Editing a nanobody against a DUF1236 protein

The target was a DUF1236 domain-containing protein from Nitrobacteraceae: MGADAKGDKSGSTVGSAPAGGVNLTTEQRTEIRQTVLTANAPRATNVNFAVSVGTVVPRSVHVVEVPQTIVRIHPQWRGYRYFVVNDEIVIVEPRTLKIVAVLDV

The starting nanobody, numbered sequentially along its chain, was: QVQLVESGGGLVQAGGSLRLSCAASGFTDNNYAAHWYRQAPGKEREWVAAINLRTGRTHYADSVKGRFTISRDNAKNTVYLQMNSLKPEDTAVYYCNVAPLMYNSGGGEYWGQGTQVTVSS

A model of the two together, with the target as the first chain:
Amino acid sequence: MGADAKGDKSGSTVGSAPAGGVNLTTEQRTEIRQTVLTANAPRATNVNFAVSVGTVVPRSVHVVEVPQTIVRIHPQWRGYRYFVVNDEIVIVEPRTLKIVAVLDV
Amino acid sequence: QVQLVESGGGLVQAGGSLRLSCAASGFTDNNYAAHWYRQAPGKEREWVAAINLRTGRTHYADSVKGRFTISRDNAKNTVYLQMNSLKPEDTAVYYCNVAPLMYNSGGGEYWGQGTQVTVSS
Repeated sequence: MGADAKGDKSGSTVGSAPAGGVNLTTEQRTEIRQTVLTANAPRATNVNFAVSVGTVVPRSVHVVEVPQTIVRIHPQWRGYRYFVVNDEIVIVEPRTLKIVAVLDV
Repeated sequence: QVQLVESGGGLVQAGGSLRLSCAASGFTDNNYAAHWYRQAPGKEREWVAAINLRTGRTHYADSVKGRFTISRDNAKNTVYLQMNSLKPEDTAVYYCNVAPLMYNSGGGEYWGQGTQVTVSS
């Protein structure tokens, strides 16, 4: 249901997020910036959707398999896909195209 | 409990301006993006704008670029939407949303109740 008129409170999940998320060292951030945010990165210039976890990315967006640099740091993303918008690296699940992470290095 | 409360909606003439606010309580982390969505009667909810609460980077839907500005005050846990050059087509209930930027075991997506914006001709 997109438009629920009774959606006046939606904070049913309680609890603060754990500190951090993916813990990237300064060296890991630098390596990702230098090897992933290149001229050949699959950049999207116009997005008309929320860039955050849970969004299903339209099939019109060009996504490619995450490079080895990212897989080495986070092996669970082997076979996942990514694209870049405003120098944010957006990781998507390959079957659903659901966003699972947004990396800002 | 995380709660999001929108305010600042109302009736305004075409060409006018409004500023919406989204105040968050119980929300303590900046590994989220904040979003504004809107829904006009009989239409699907559409995404309007986003801000990365960690970096301040912004994104806008094509329909609002150049007219709307999203911003944040992290010290107040508040997100704003400045709406200029309003058109009757902007008439909708506007919703604030926060959603994670990374998978977290304890974090989830949160929505406010909405605030009505009506733009008269």

Nothing was tested at the bench, so every structure and every effect on binding here is a model's prediction.

The first design made the edit Gly107Met in the binder's CDR3, where the glycine had no lasting contact with the target. In a word, the prediction was "worse". The methionine only grazed target Ala17, the binder shifted, and its Pro100 lost both a backbone hydrogen bond and close contact with target Val53. The longer side chain apparently gained too little to pay for that.

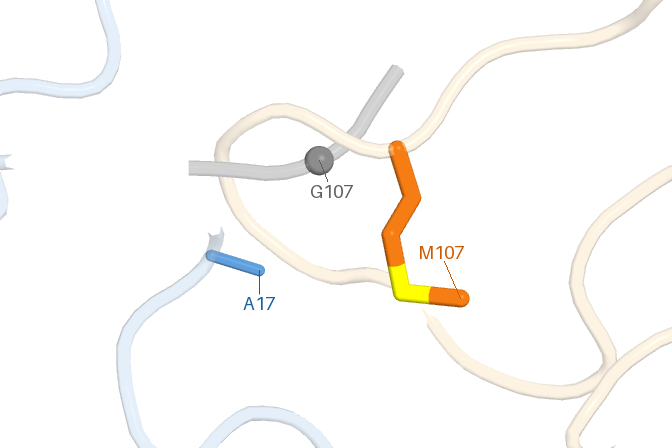
Gly107Met near target Ala17, with the old side chain in gray, the new one in orange and target residues in blue. Dashes in these pictures mark polar contacts in a single prediction; the text counts only contacts that most of the models share.

Next came Pro100Ala with Leu101Pro, also in CDR3. Pro100 had rested against target Val53 and Leu101 against target Val102, each hydrogen bonding to its partner through the backbone. For predicted binding, the pair was severely detrimental. The model could no longer place the binder reliably. Proline has no backbone NH to donate, which may have spoiled the pairing at 101, but neither edit was tried alone.

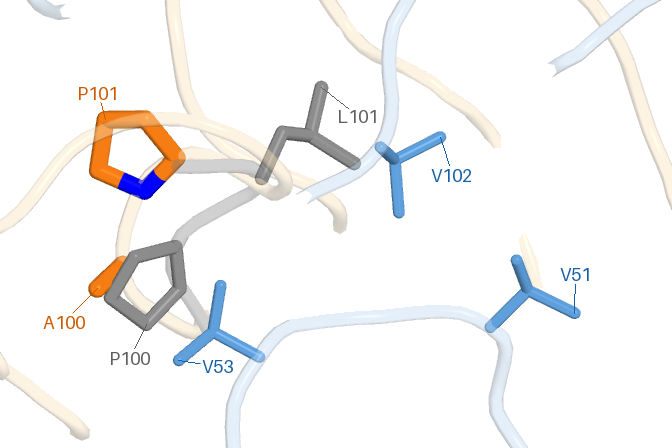
Pro100Ala and Leu101Pro laid onto the baseline's pose, beside target Val51, Val53 and Val102.

Met102Tyr replaced a CDR3 methionine that lay against target Gly21 and Val22. Introduced into this binder, it was a predicted setback. The tyrosine kept Val22 and reached Ala101 on the target, but left Gly21 as the pose moved. A flexible chain probably fitted this spot more easily than a rigid ring.

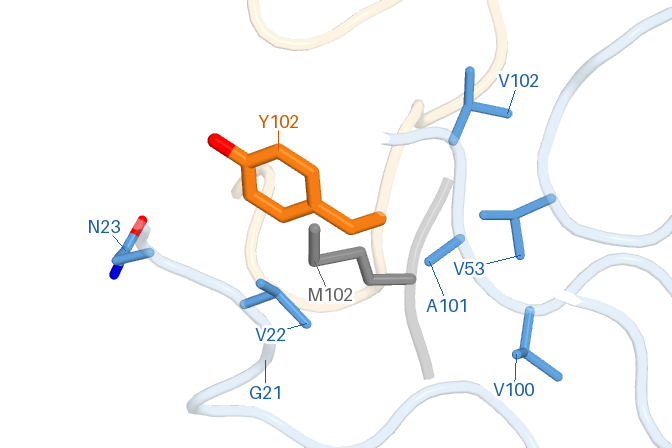
Met102Tyr among target residues including Gly21, Val22 and Ala101.

Leu101Asp changed only the leucine that met target Val102. In its presence, modelled binding appeared greatly diminished. No dependable pose emerged. A plausible reason is the cost of putting a negative charge among the target's valines, where it would be poorly solvated.

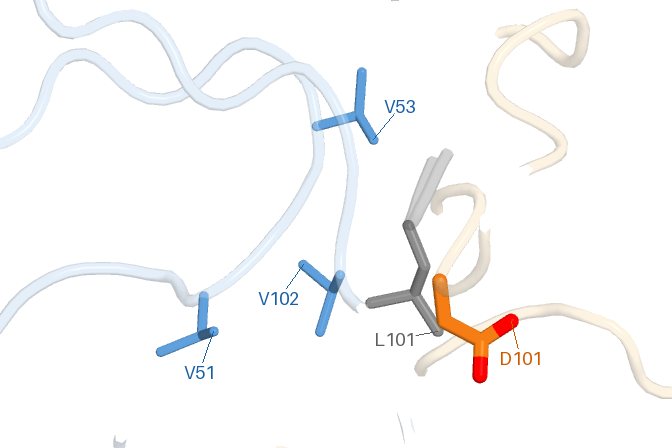
Leu101Asp with target Val51, Val53 and Val102.

Ala99Leu enlarged a CDR3 residue that had just brushed target Ser52. Placed in the baseline, it shifted predicted binding unfavorably. The leucine pressed against target Ser52 and Val53, but the binder moved. Its His35 lost contact with target Ala50 and a hydrogen bond to Ser52, and its Asp62 lost a hydrogen bond to target Asn48. The extra bulk seems to have displaced useful neighbors.

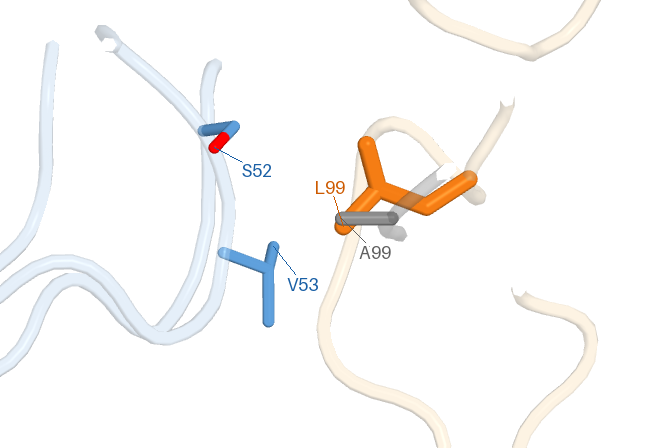
Ala99Leu beside target Ser52 and Val53.

Leu101Gln put an uncharged polar side chain in place of the leucine next to target Val102. If I had to sum up the prediction in a word, it would be "neutral". Glutamine kept both the backbone bond and the close fit with Val102, although the pose shifted, binder His35 lost its bond to target Ser52, and binder Pro100 let go of target Val53. Position 101 apparently did not need to be hydrophobic.

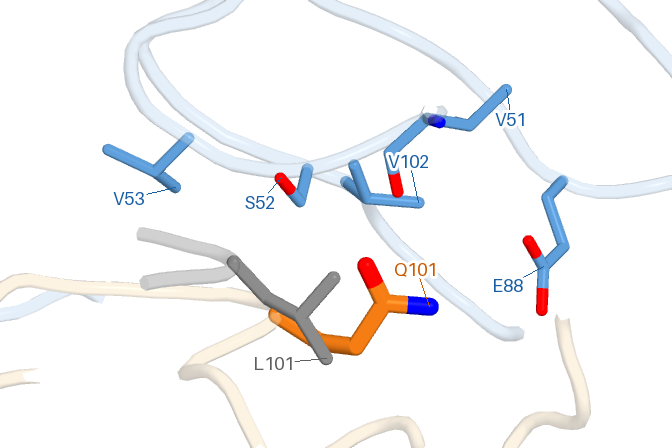
Leu101Gln near target Val51, Val53, Glu88 and Val102.

The following design combined Thr55Glu and Arg57Gln in CDR2. The threonine had leaned on target Asp104 and the arginine on target Glu88. As far as binding the target went, the combination was predicted to be highly detrimental. It left the binder without a credible placement. Adding a negative charge and removing a positive one beside these acidic residues probably caused repulsion, though the edits' shares could not be separated.

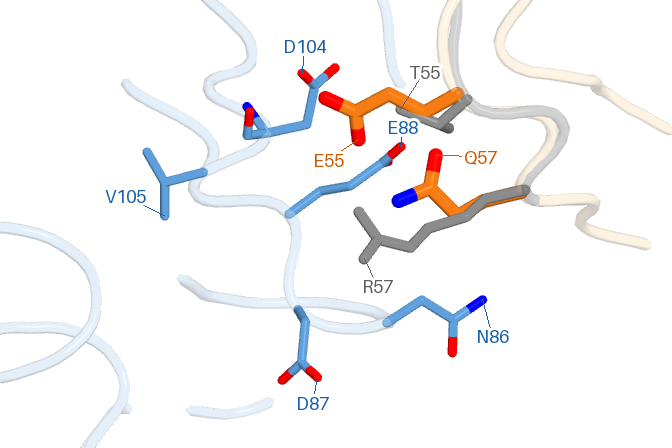
Thr55Glu and Arg57Gln laid onto the baseline's pose, near target Asn86, Asp87, Glu88 and Asp104.

Leu101Val shortened the side chain that sat against target Val102 while keeping it hydrophobic. In this binder, it was a major setback for predicted binding. The model settled on no convincing pose, leaving no contacts to explain why. Valine branches close to the backbone, which might have been awkward in this particular loop arrangement.

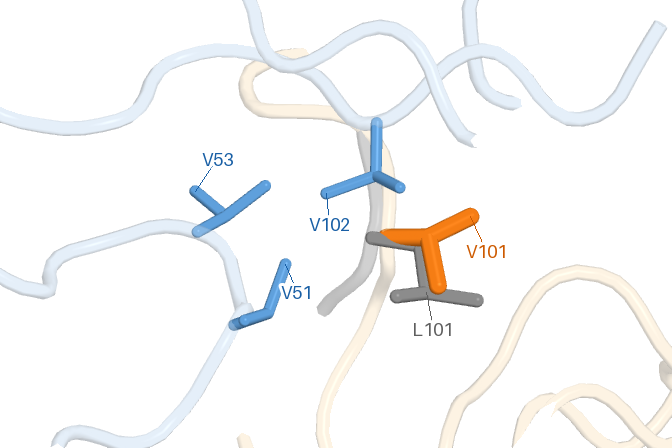
Leu101Val with target Val51, Val53 and Val102.

Another design paired Leu101Val, again at the Val102 contact on the target, with Arg54Lys in CDR2. Arg54 had formed a salt bridge with target Asp104 and hydrogen bonded to its backbone, while lying near the like charge of target Arg29. With both edits present, predicted binding appeared sharply reduced. The pose was again uncertain. Since the valine alone had done the same, this said little about lysine.

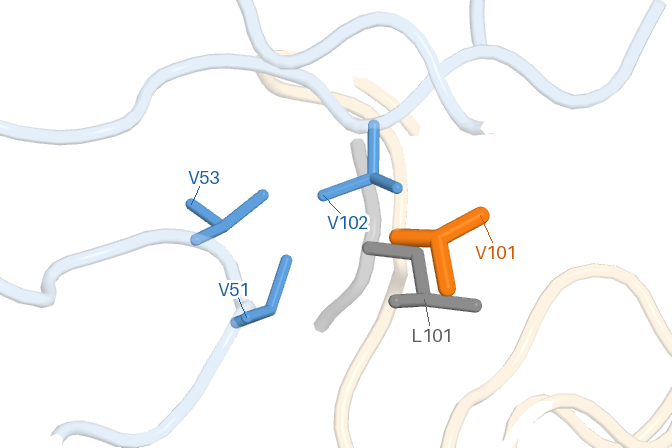
Leu101Val, as part of the double edit, beside target Val51, Val53 and Val102.

Leu101Asn offered a short amide in place of the leucine touching target Val102. Placed in the baseline, it left predicted binding about where it was. Asparagine kept the backbone bond to Val102 but not the side-chain contact, and binder His35 and Pro100 suffered the same losses as with glutamine. Because asparagine and aspartate are similar in shape, charge became the likelier explanation for the aspartate result.

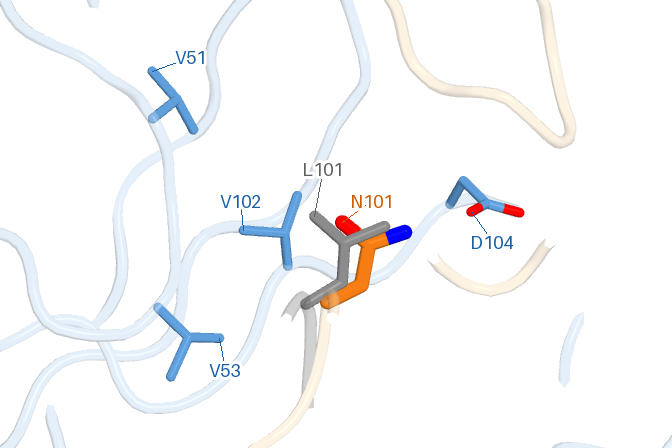
Leu101Asn with target Val51, Val53, Val102 and Asp104.

Tyr32Ile in CDR1 came together with Tyr103Trp in CDR3. Tyr32 had no persistent target contact, and Tyr103 only skimmed target Val53 and Val100. The one-word verdict from the model was "worse". Ile32 made no steady contact either, while Trp103 hydrogen bonded to target His74 and nestled against His74, Trp77 and Leu103. The binder shifted, however, losing the bond from His35 to target Ser52 and the fit of Pro100 against target Val53. Those losses may have outweighed the gains, and either edit could have been responsible.

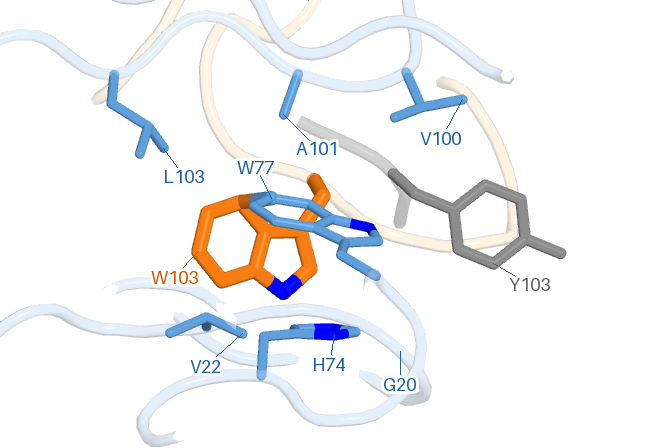
Tyr103Trp among target residues including His74, Trp77 and Leu103.

Tyr103Asn and Asn104Asp changed adjacent CDR3 residues. The tyrosine had been in light contact with target Val53 and Val100, and the asparagine with target Ala17 and Pro18. For predicted binding, the pair was beneficial, and it became the new baseline. Asn103 lay against target Val100 and formed a backbone hydrogen bond with it, while the new Asp104 had no steady partner. In the shifted pose, binder Asn31 reached target Gly20 and binder Met102 reached target Trp77. A smaller residue at 103 may have let the loop settle along the target's strand, but the credit belonged to the pair.

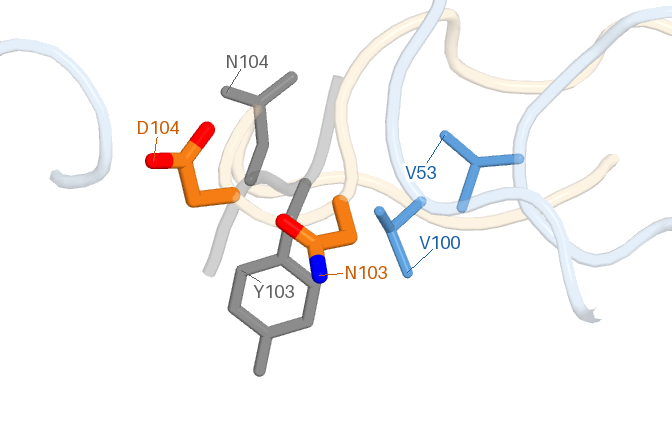
Tyr103Asn and Asn104Asp with target Val53 and Val100, the earlier binder laid onto the new pose.

Ala33Met lengthened a CDR1 residue that had scarcely reached target Val51 and Ser52. Introduced into this binder, it was a predicted improvement and was carried forward. The methionine extended to target Val102. Binder Asn52 also closed against target Glu88, and binder His59 traded contact with target Asn86 for Val51. The flexible, nonpolar chain likely filled space that alanine had left empty.

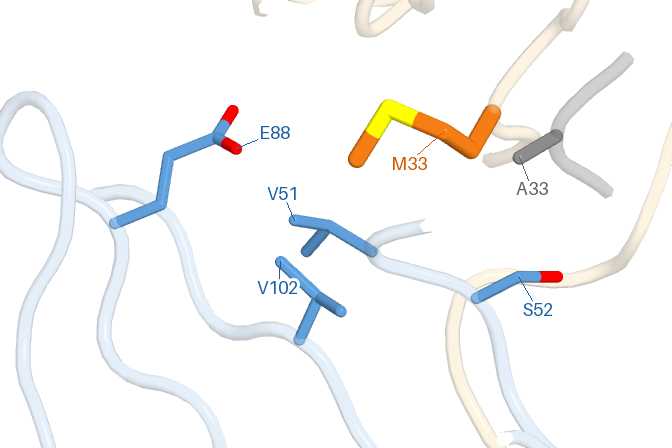
Ala33Met with target Val51, Ser52, Glu88 and Val102.

Gly107Leu revisited the CDR3 glycine, which still had no regular partner on the target. In its presence, modelled binding appeared essentially unaffected, and the baseline stayed. The leucine settled against target Gly20, but as the pose moved, binder Tyr32 and Pro100 lost their contacts with that residue and binder Leu101 lost a backbone bond to it. As with methionine here, added bulk seemed to gain contact only by giving some up.

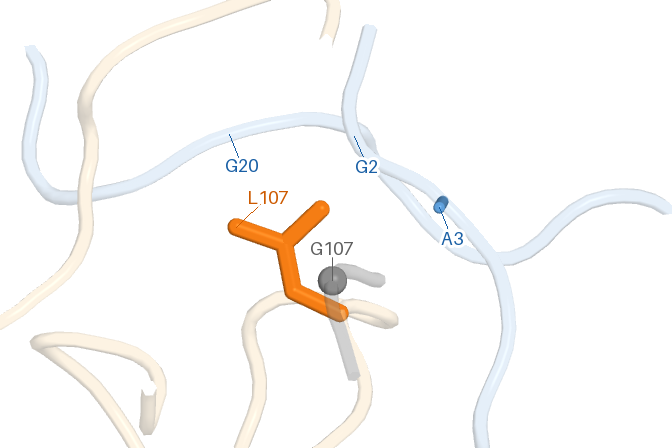
Gly107Leu near target Gly2, Ala3 and Gly20.

Leu101Val was then tried in the updated baseline, where the leucine made backbone hydrogen bonds with target Gly20 and Val102. This time it left predicted binding roughly unchanged, and it was not kept. Valine preserved those bonds. Binder Asn31 and Asp104 gained hydrogen bonds to target Asn23 and His74 respectively, while binder Met102 lost touch with target Ala101. The earlier penalty evidently depended on context, perhaps because the loop now had more support.

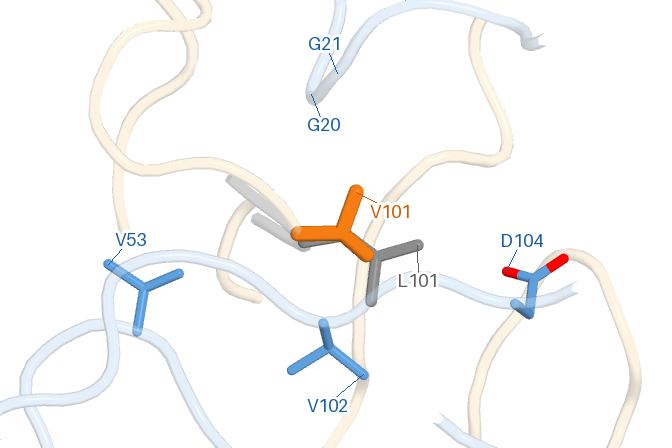
Leu101Val among target residues including Gly20, Val53 and Val102.

Thr55Gly removed the CDR2 side chain that rested on target Asp104. Summed up in a word, the prediction was "better", and the edit joined the baseline. The glycine made only slight contact with Asp104, but binder Arg57 now lay along target Asn86 and Asp87 and hydrogen bonded to the backbone of Asn86. Glycine's freedom may have let the loop turn to place that arginine more favorably.

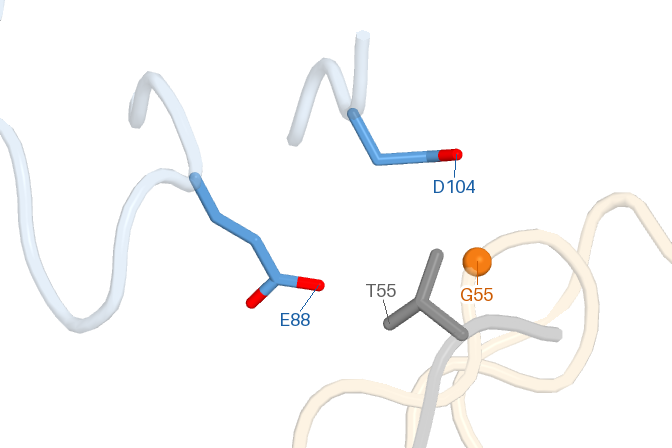
Thr55Gly beside target Glu88 and Asp104.

The best design overall carried Ala33Met, Thr55Gly, Tyr103Asn and Asn104Asp. It was predicted to bind far better than the starting nanobody, with a confidently modelled interface.

Its sequence was: QVQLVESGGGLVQAGGSLRLSCAASGFTDNNYMAHWYRQAPGKEREWVAAINLRGGRTHYADSVKGRFTISRDNAKNTVYLQMNSLKPEDTAVYYCNVAPLMNDSGGGEYWGQGTQVTVSS

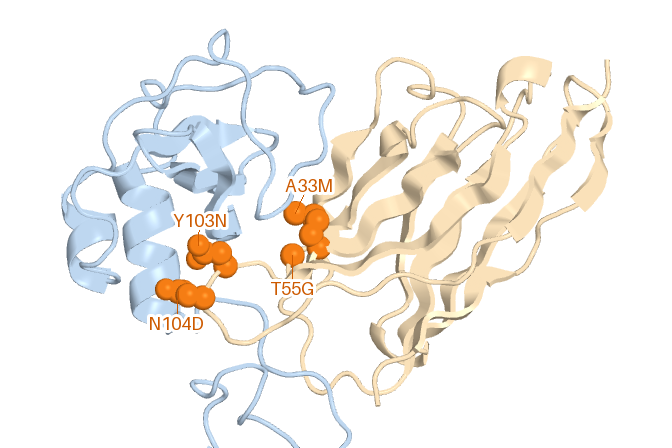
The final complex, with the target in pale blue, the binder in pale orange and the side chains that differ from the start as orange spheres.

Against this target, the predictions favored a CDR3 that paired through its backbone: binder 101 with target Gly20 and Val102, binder 102 with Gly20, and binder 103 with Val100. They favored flexible methionines at 33, against target Val102, and at 102, against target Gly21, Val22, Trp77 and Ala101. Position 101 tolerated leucine or an uncharged amide, and valine only in the later baseline. Asparagine at 103 helped in company with aspartate at 104.

In CDR2, the favored design met target Asp87, Glu88 and Asp104 with arginines at 54 and 57, hydrogen-bonding side chains at 52 and 59, and glycine at 55. Binder His35 and Trp47 covered the target's stretch from Asn48 to Ser52, and CDR1 ran along its Ala17 to Asn23 loop, though those aromatic residues and most of CDR1 were never varied. The predictions argued against aspartate at 101, the combination of Ala100 and Pro101, a more negative CDR2, leucine at 99 and tyrosine at 102, and they showed no benefit from bulk at 107.